# A nanobody against a Myb/SANT-like protein from Coptis chinensis

The starting design is a 112-residue nanobody that sits against a largely helical surface of its target, a Myb/SANT-like domain-containing protein from Coptis chinensis.

Target sequence: MANDCESSVKTEDKKGKMRWTTAMDNVFLGTLVEATRDGKRCGMTKWQDFVWKSMRPALSEIAEEEVQQSHIDNRLRQMRLEYRNFLELKGRSVVAYIPAKQKLEASNDYWRENMKNEKESKKFKTFRDRGIKWDFERLTIVMG

Starting nanobody: EVQLVESGGGLVQAGGSLRLSCVASGIKDLRGYSAWYRQPPGNERDWVATIVYDITVSADSVKGRFTVSRDNAKNTLYLQMNSLEPEDTATYYCWDLRNDIWGQGTLVTVSS

Co-folded model of the target and the binder:
Amino acid sequence: MANDCESSVKTEDKKGKMRWTTAMDNVFLGTLVEATRDGKRCGMTKWQDFVWKSMRPALSEIAEEEVQQSHIDNRLRQMRLEYRNFLELKGRSVVAYIPAKQKLEASNDYWRENMKNEKESKKFKTFRDRGIKWDFERLTIVMG
Amino acid sequence: EVQLVESGGGLVQAGGSLRLSCVASGIKDLRGYSAWYRQPPGNERDWVATIVYDITVSADSVKGRFTVSRDNAKNTLYLQMNSLEPEDTATYYCWDLRNDIWGQGTLVTVSS
Repeated sequence: MANDCESSVKTEDKKGKMRWTTAMDNVFLGTLVEATRDGKRCGMTKWQDFVWKSMRPALSEIAEEEVQQSHIDNRLRQMRLEYRNFLELKGRSVVAYIPAKQKLEASNDYWRENMKNEKESKKFKTFRDRGIKWDFERLTIVMG
Repeated sequence: EVQLVESGGGLVQAGGSLRLSCVASGIKDLRGYSAWYRQPPGNERDWVATIVYDITVSADSVKGRFTVSRDNAKNTLYLQMNSLEPEDTATYYCWDLRNDIWGQGTLVTVSS
């Protein structure tokens, strides 16, 4: 089969949002994890064309509407942003990562002194309270 | 050399059942993402069902009648087909993302 890398990540789209469920996320992320482990990635945000084509029927069935490449690209972007934001904070020397909960911790003094910006403090509190949204191990395989 | 070999097809009367098997031979197992497709005579190959780890999804046309499963120890993918209809007549193919190959197919003919 052709191993041509195809990605629409470069093309910005403005289509309406698809409602993603946990089941859809698991199919999407699970497929990309396996594709990445088996060497089907051909760029930072590119996988071989058949990977994308293979997941769309299953995603569309779960969503009960046609899932297009633009919906997939948008979800990948969302996951990549979440992963990057989490890694940025996790990498700070005074921040601890709690693997069992996929959460971040720091002393109360650190939070008070370093979270003056409302946008950044909300982001940090999200990772402290909720943790990273998707499975961190899987995100690391796919996004790392 | 890795091969996927489908089996279990044949002639069956409407309302009957068949179980298809897809056995992977070679080095890589069928873990992760595997799928069944079918090609009715003179038509395009259509998606039937997918299994990703523990998650299974089937096309609306076969939902409730077909069940995909996998036995990792036997390196085998299954498609249990119940309540077969003449419209299910097709050559059935398995595909596996990890091995990125198709089998040769197994013909299912459902007579009325």

The structures and binding effects described here may be plausible, but all are computed and none is measured. Numbering runs sequentially along each chain and follows no antibody scheme.

From CDR1, Y33 lies against target T31 and S54. In CDR2, V52, Y53 and I55 cover target N26, G30 and E34, while T50 and V57 rest around target A58. In CDR3, W95, L97 and D100 gather around target F50, and R98 pairs with target D38. The framework also takes part: W47 leans on target P57, A58 and E61, and K63 forms a salt bridge with that same glutamate.

Variant 1. L97->R replaces a CDR3 leucine nestled among target E34, A35, F50 and V51. The predicted call is worse binding. The complex has no reliable placement, so the arginine's contacts cannot be read, but a charge probably sits badly on this mostly nonpolar patch.

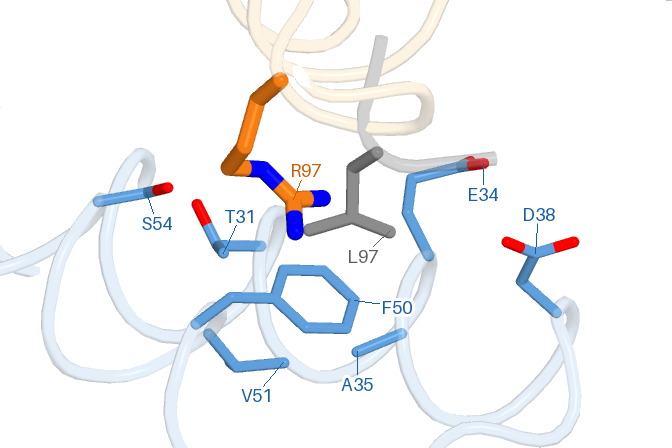
Binder L97->R near target E34, A35, F50 and V51, with the old side chain in gray, the new one in orange and target residues in blue. Here and below, any dashes link polar atoms that lie close in one sampled model; the discussion ignores those that don't recur across predictions.

Variant 2. R98->W swaps out the CDR3 arginine that forms a salt bridge with target D38. Applied to the working design, it is predicted to disfavor binding. Where the nanobody sits becomes uncertain. An indole cannot pair with a carboxylate as arginine does, which may account for the loss.

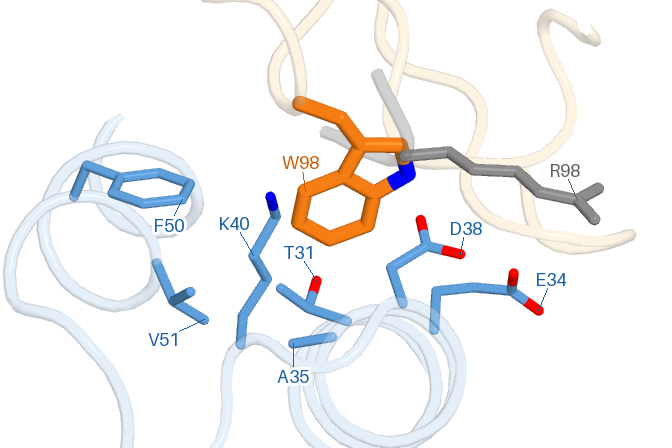
Binder R98->W, shown with target E34, D38, K40 and F50.

Variant 3. L97->Y puts a phenol in place of the leucine touching target E34, A35, F50 and V51. The swap seems to leave predicted affinity about intact. The tyrosine lies against target K53 instead, so this says little about whether a ring fits the original site. The working design keeps leucine.

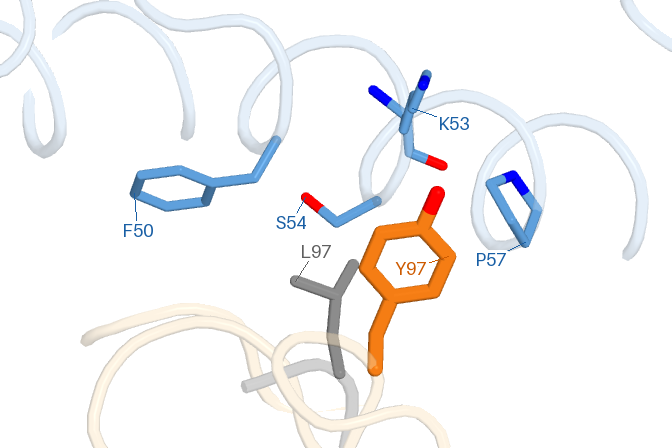
L97->Y near target F50, K53 and S54, with the old binder laid onto the new pose.

Variant 4. I55->L moves the branch point of a CDR2 side chain resting on target N26. There is reason to expect that binding is neither stronger nor weaker. Leucine only grazes target A23, N26 and V27, which suggests that close packing here matters little. Isoleucine stays.

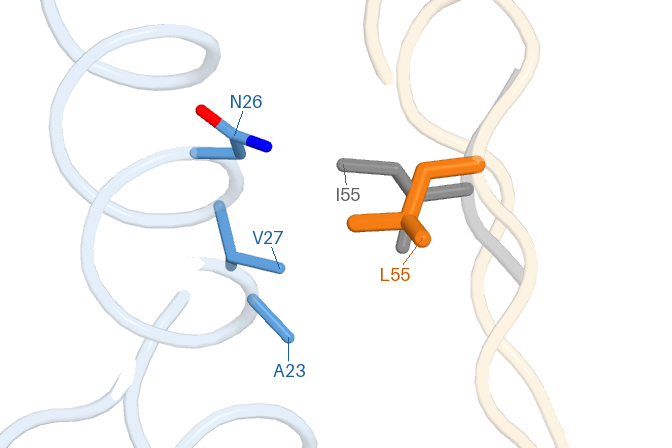
Binder I55->L beside target A23, N26 and V27.

Variant 5. D100->N turns the CDR3 carboxylate lying against target F50 into an amide. The computed call is far better, and the swap enters the working design. Asparagine touches the same phenylalanine, so the contacts alone do not explain the gain. My inference is that a neutral group of the same size costs less to strip of water beside an aromatic ring.

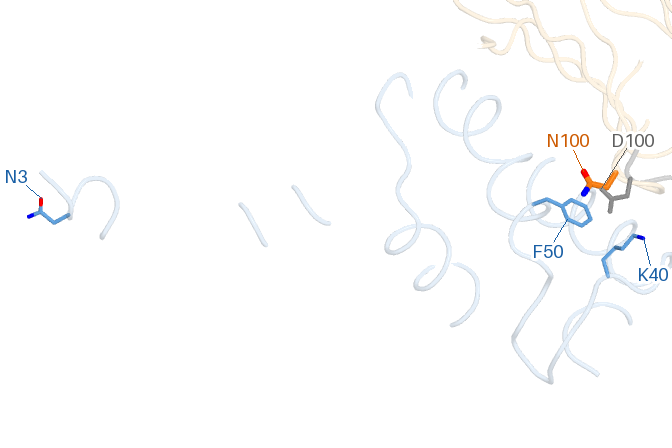
Binder D100->N with target N3, K40 and F50.

Variant 6. R98->Y exchanges the CDR3 partner of target D38 for a neutral aromatic residue. In the working design, this is modelled as disfavoring binding. The nanobody adopts a different pose, with the tyrosine against target F50. As with tryptophan, losing the salt bridge is a likely cause, and arginine is retained.

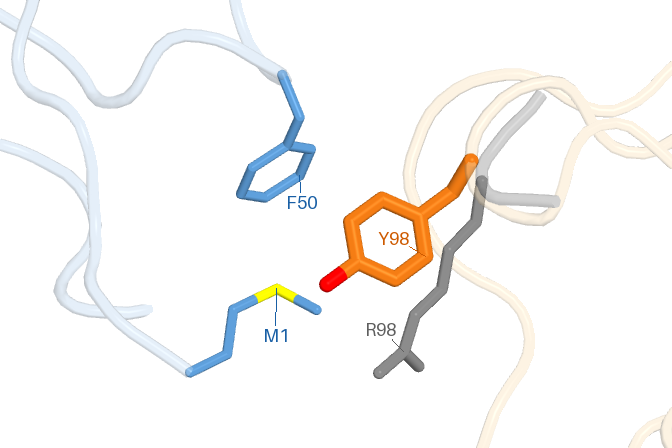
R98->Y near target M1 and F50, with the old binder superimposed on the new pose.

Variant 7. Y53->F removes the hydroxyl from a CDR2 tyrosine that lies on target G30 and E34 and hydrogen-bonds to the latter. The swap seems to diminish computed affinity. Phenylalanine keeps the packing without the hydrogen bond. Perhaps a ring held against this glutamate carries a cost that the hydroxyl partly repays.

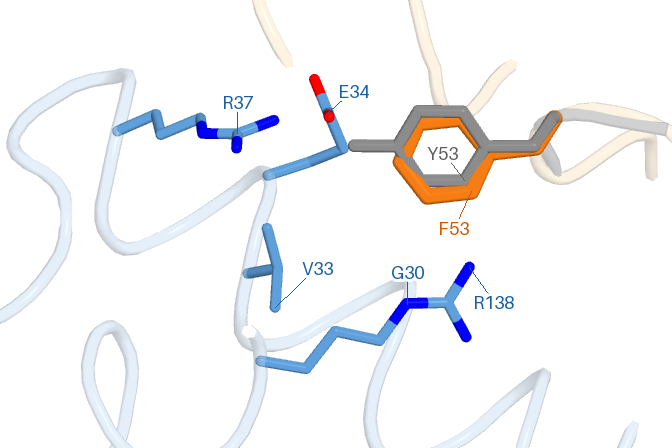
Binder Y53->F alongside target G30, V33 and E34.

Variant 8. Y33->R replaces the CDR1 ring that rests on target T31 and S54 and hydrogen-bonds to the S54 backbone. There is reason to expect much weaker binding. No trustworthy pose emerges, so I can only infer that a flexible, charged chain is a poor substitute for a flat ring with a well-placed hydroxyl.

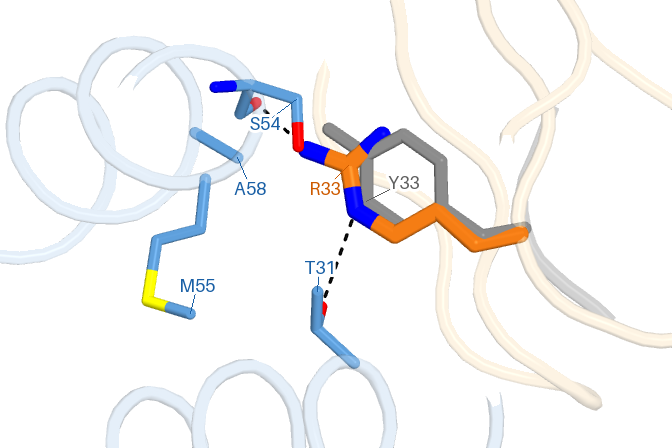
Binder Y33->R with target T31, S54, M55 and A58.

Variant 9. Y53->K puts a positive charge where the tyrosine meets target G30 and E34. The prediction here comes out worse. Lysine forms no salt bridge with target E34 and ends up near target R138. Repulsion between the two positive groups is a plausible reason, and the swap is dropped.

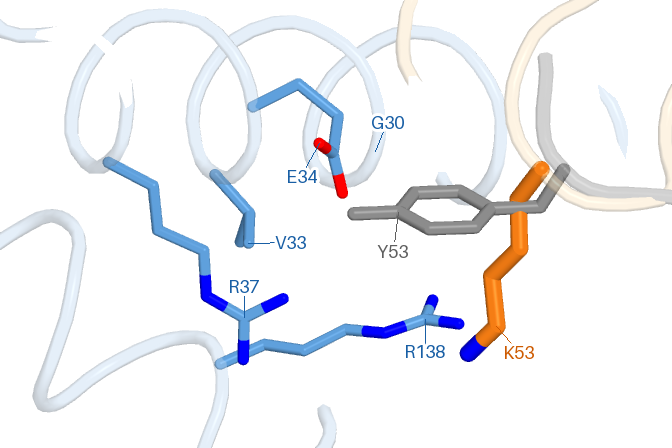
Binder Y53->K among target E34, R37 and R138.

Variant 10. Y53->G removes that side chain altogether, along with its packing on target G30 and E34 and its hydrogen bond. Applied to the working design, it is predicted to favor binding, and it is carried forward. Glycine makes no persistent contact with the target, so no new interaction explains the result. Shedding bulk, or freeing the CDR2 backbone, may let the neighboring residues settle better than tyrosine, phenylalanine or lysine allows.

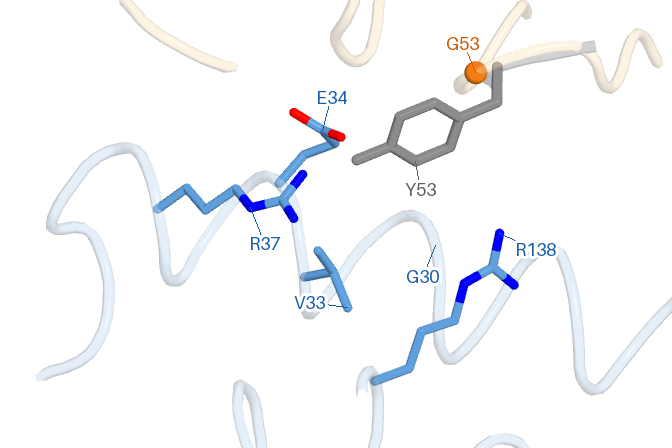
Binder Y53->G opposite target G30, V33 and E34.

Variant 11. N100->Y places a large ring at the CDR3 position that touches target F50. This seems to diminish modelled affinity sharply. Tyrosine reaches target K40 as well as F50, and binder T50 and V52 pick up target A58 and V27, respectively. However, binder W95 loses target F50, and binder L97 loses target A35. The ring probably disturbs CDR3 packing that is worth more than the added contacts.

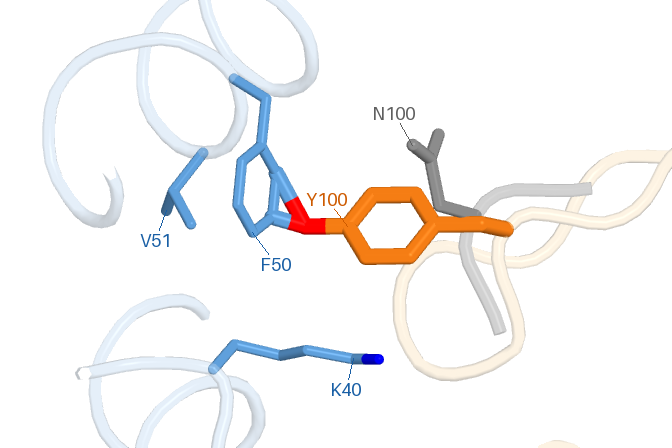
Binder N100->Y beside target K40, F50 and V51.

Variant 12. N100->D returns the amide on target F50 to a carboxylate, now with glycine at binder position 53. Binding is expected to be much weaker. Aspartate still touches F50, which again points to charge more than shape. Asparagine remains in the working design.

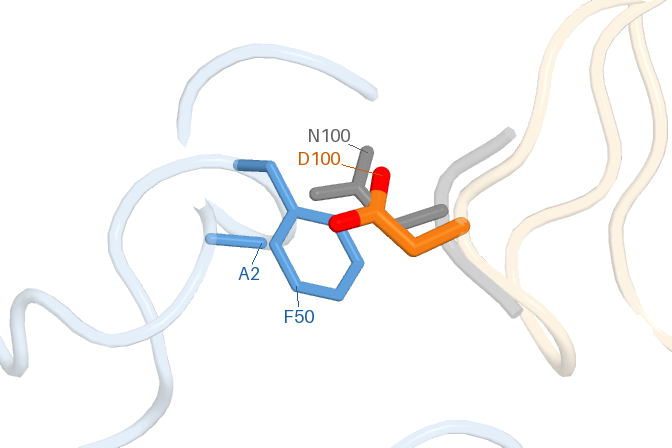
Binder N100->D with target A2 and F50.

Variant 13. R31->S shortens a CDR1 residue that only brushes target E34. The predicted call is better, and serine joins the working design. It hydrogen-bonds to target D38, while binder Y33 gains contact with target E34 and binder L97 with target D38 and K40. A small polar side chain apparently lets both loops sit more snugly on this part of the target.

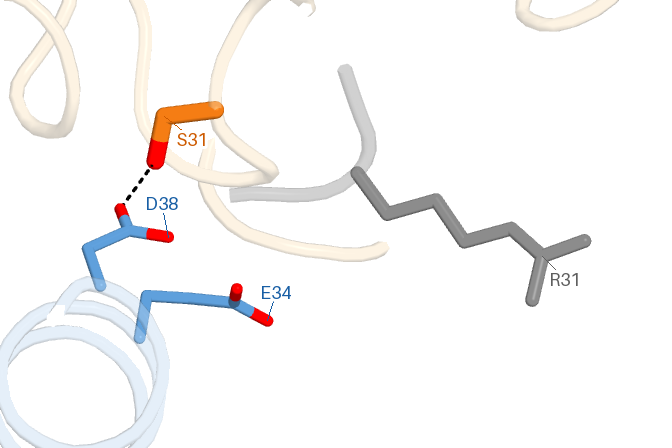
R31->S near target E34 and D38, with the old binder overlaid on the new pose.

Variant 14. S58->Y enlarges a CDR2 residue that just skims target E61. In the working design, the swap is computed to be roughly binding-neutral. Tyrosine is no more engaged than serine, while binder K63 adds packing on target E61 and binder L97 loses target K40 and V51. The position looks peripheral, and serine stays.

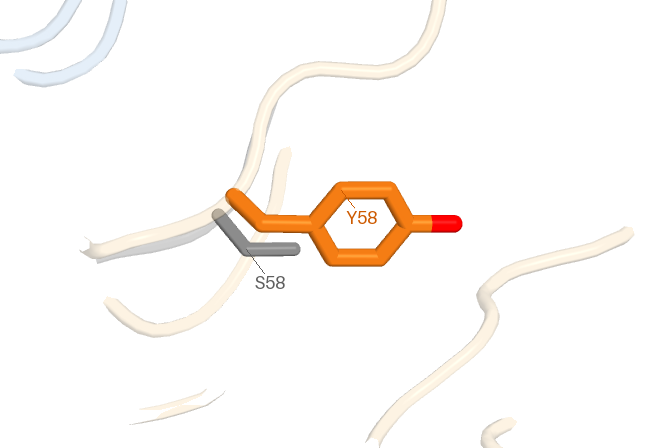
Binder S58->Y, with no target residue near enough to be drawn.

Variant 15. L97->F makes an aromatic residue of the leucine now lodged among target A35, D38, K40, F50 and V51. The swap seems to cut predicted affinity severely. Phenylalanine keeps target A35, F50 and V51 but trades D38 and K40 for T31 and E34, and binder S31 loses its hydrogen bond to target D38. New packing of binder I55 on target V27 and binder K63 on target E61 does not compensate. The rigid ring likely upsets the fit around D38.

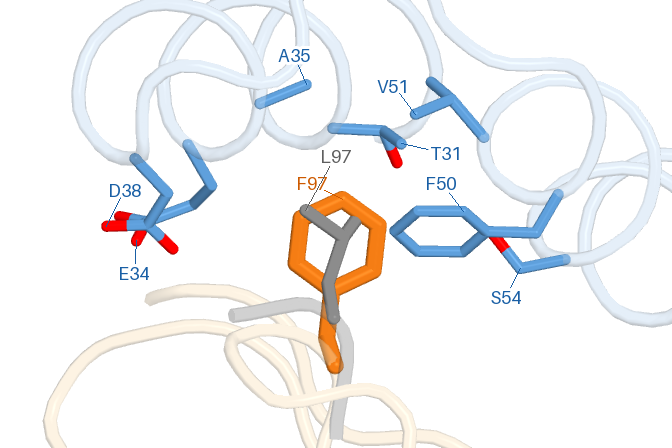
Binder L97->F among target T31, E34, A35, F50 and V51.

Variant 16. Y33->I puts a branched aliphatic chain in place of the ring that touches target T31, E34 and S54 and bonds to the S54 backbone. There is reason to expect weaker binding. Isoleucine holds T31 and E34 but loses S54 entirely. Binder S31 also gives up its bond to target D38, and binder L97 its contact with target D38 and K40. Tyrosine's reach and hydroxyl may therefore help seat both loops.

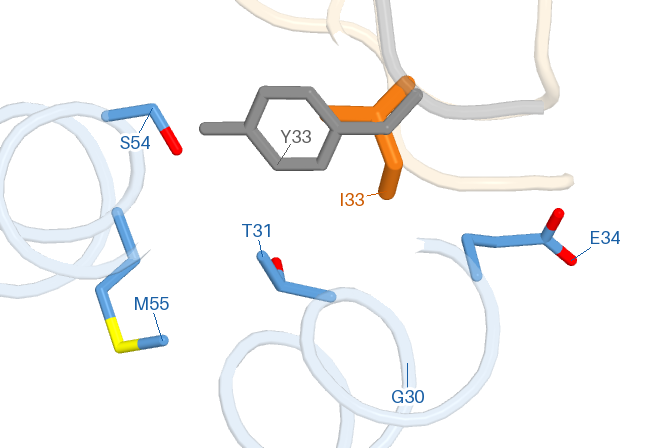
Binder Y33->I with target T31, E34 and S54.

Variant 17. N100->D again replaces the amide against target F50, this time with serine at binder position 31. The computed call is worse. Aspartate keeps the F50 contact, while binder L97 loses target V51. The result fits a penalty for negative charge at this spot, and the working design is unchanged.

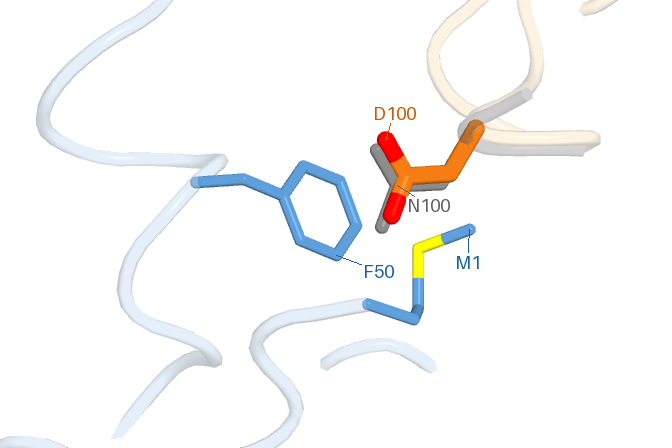
Binder N100->D with target M1 and F50.

The best design overall is variant 13, which carries D100->N, Y53->G and R31->S. It is predicted to bind far better than the starting nanobody, and its interface is modelled with confidence.

Final nanobody: EVQLVESGGGLVQAGGSLRLSCVASGIKDLSGYSAWYRQPPGNERDWVATIVGDITVSADSVKGRFTVSRDNAKNTLYLQMNSLEPEDTATYYCWDLRNNIWGQGTLVTVSS

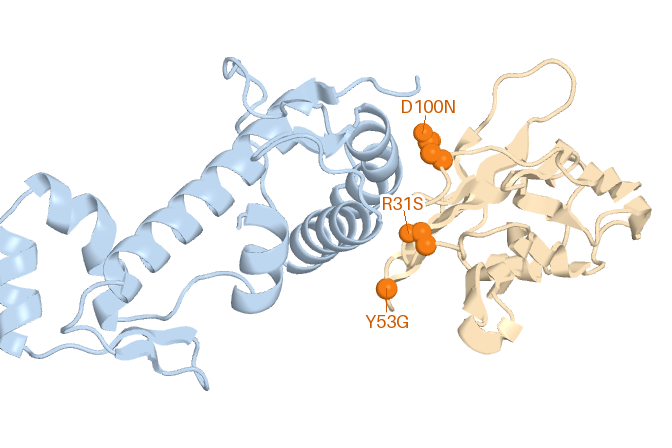
The whole final complex, with the target in pale blue, the binder in pale orange and the side chains that differ from the start as orange spheres.

The predictions favor a binder that covers the nonpolar patch at target A35, F50 and V51 and offers polar partners to target D38. In CDR3, that means leucine at 97, a small neutral amide at 100 and arginine at 98, whose side chain pairs with target D38 while its backbone hydrogen-bonds to target D38 and K40. In CDR1, they favor tyrosine at 33, reaching the backbone of target S54, and serine at 31, bonding to target D38. At 53 in CDR2, glycine does best of the residues tried, despite having no lasting contact.

Binder W95 on target F50, and binder W47, V57 and K63 around target E61, also form part of the final interface, though no swap tests their importance. Binder positions 55 and 58 appear indifferent to the swaps tried there.

In the binder, the predictions argue against aspartate or tyrosine at 100, arginine or phenylalanine at 97, aromatics at 98, phenylalanine or lysine at 53, and giving up the tyrosine at 33. None of the larger aromatic replacements improves predicted binding, and the gains on this surface come from removing a charge or trimming a side chain.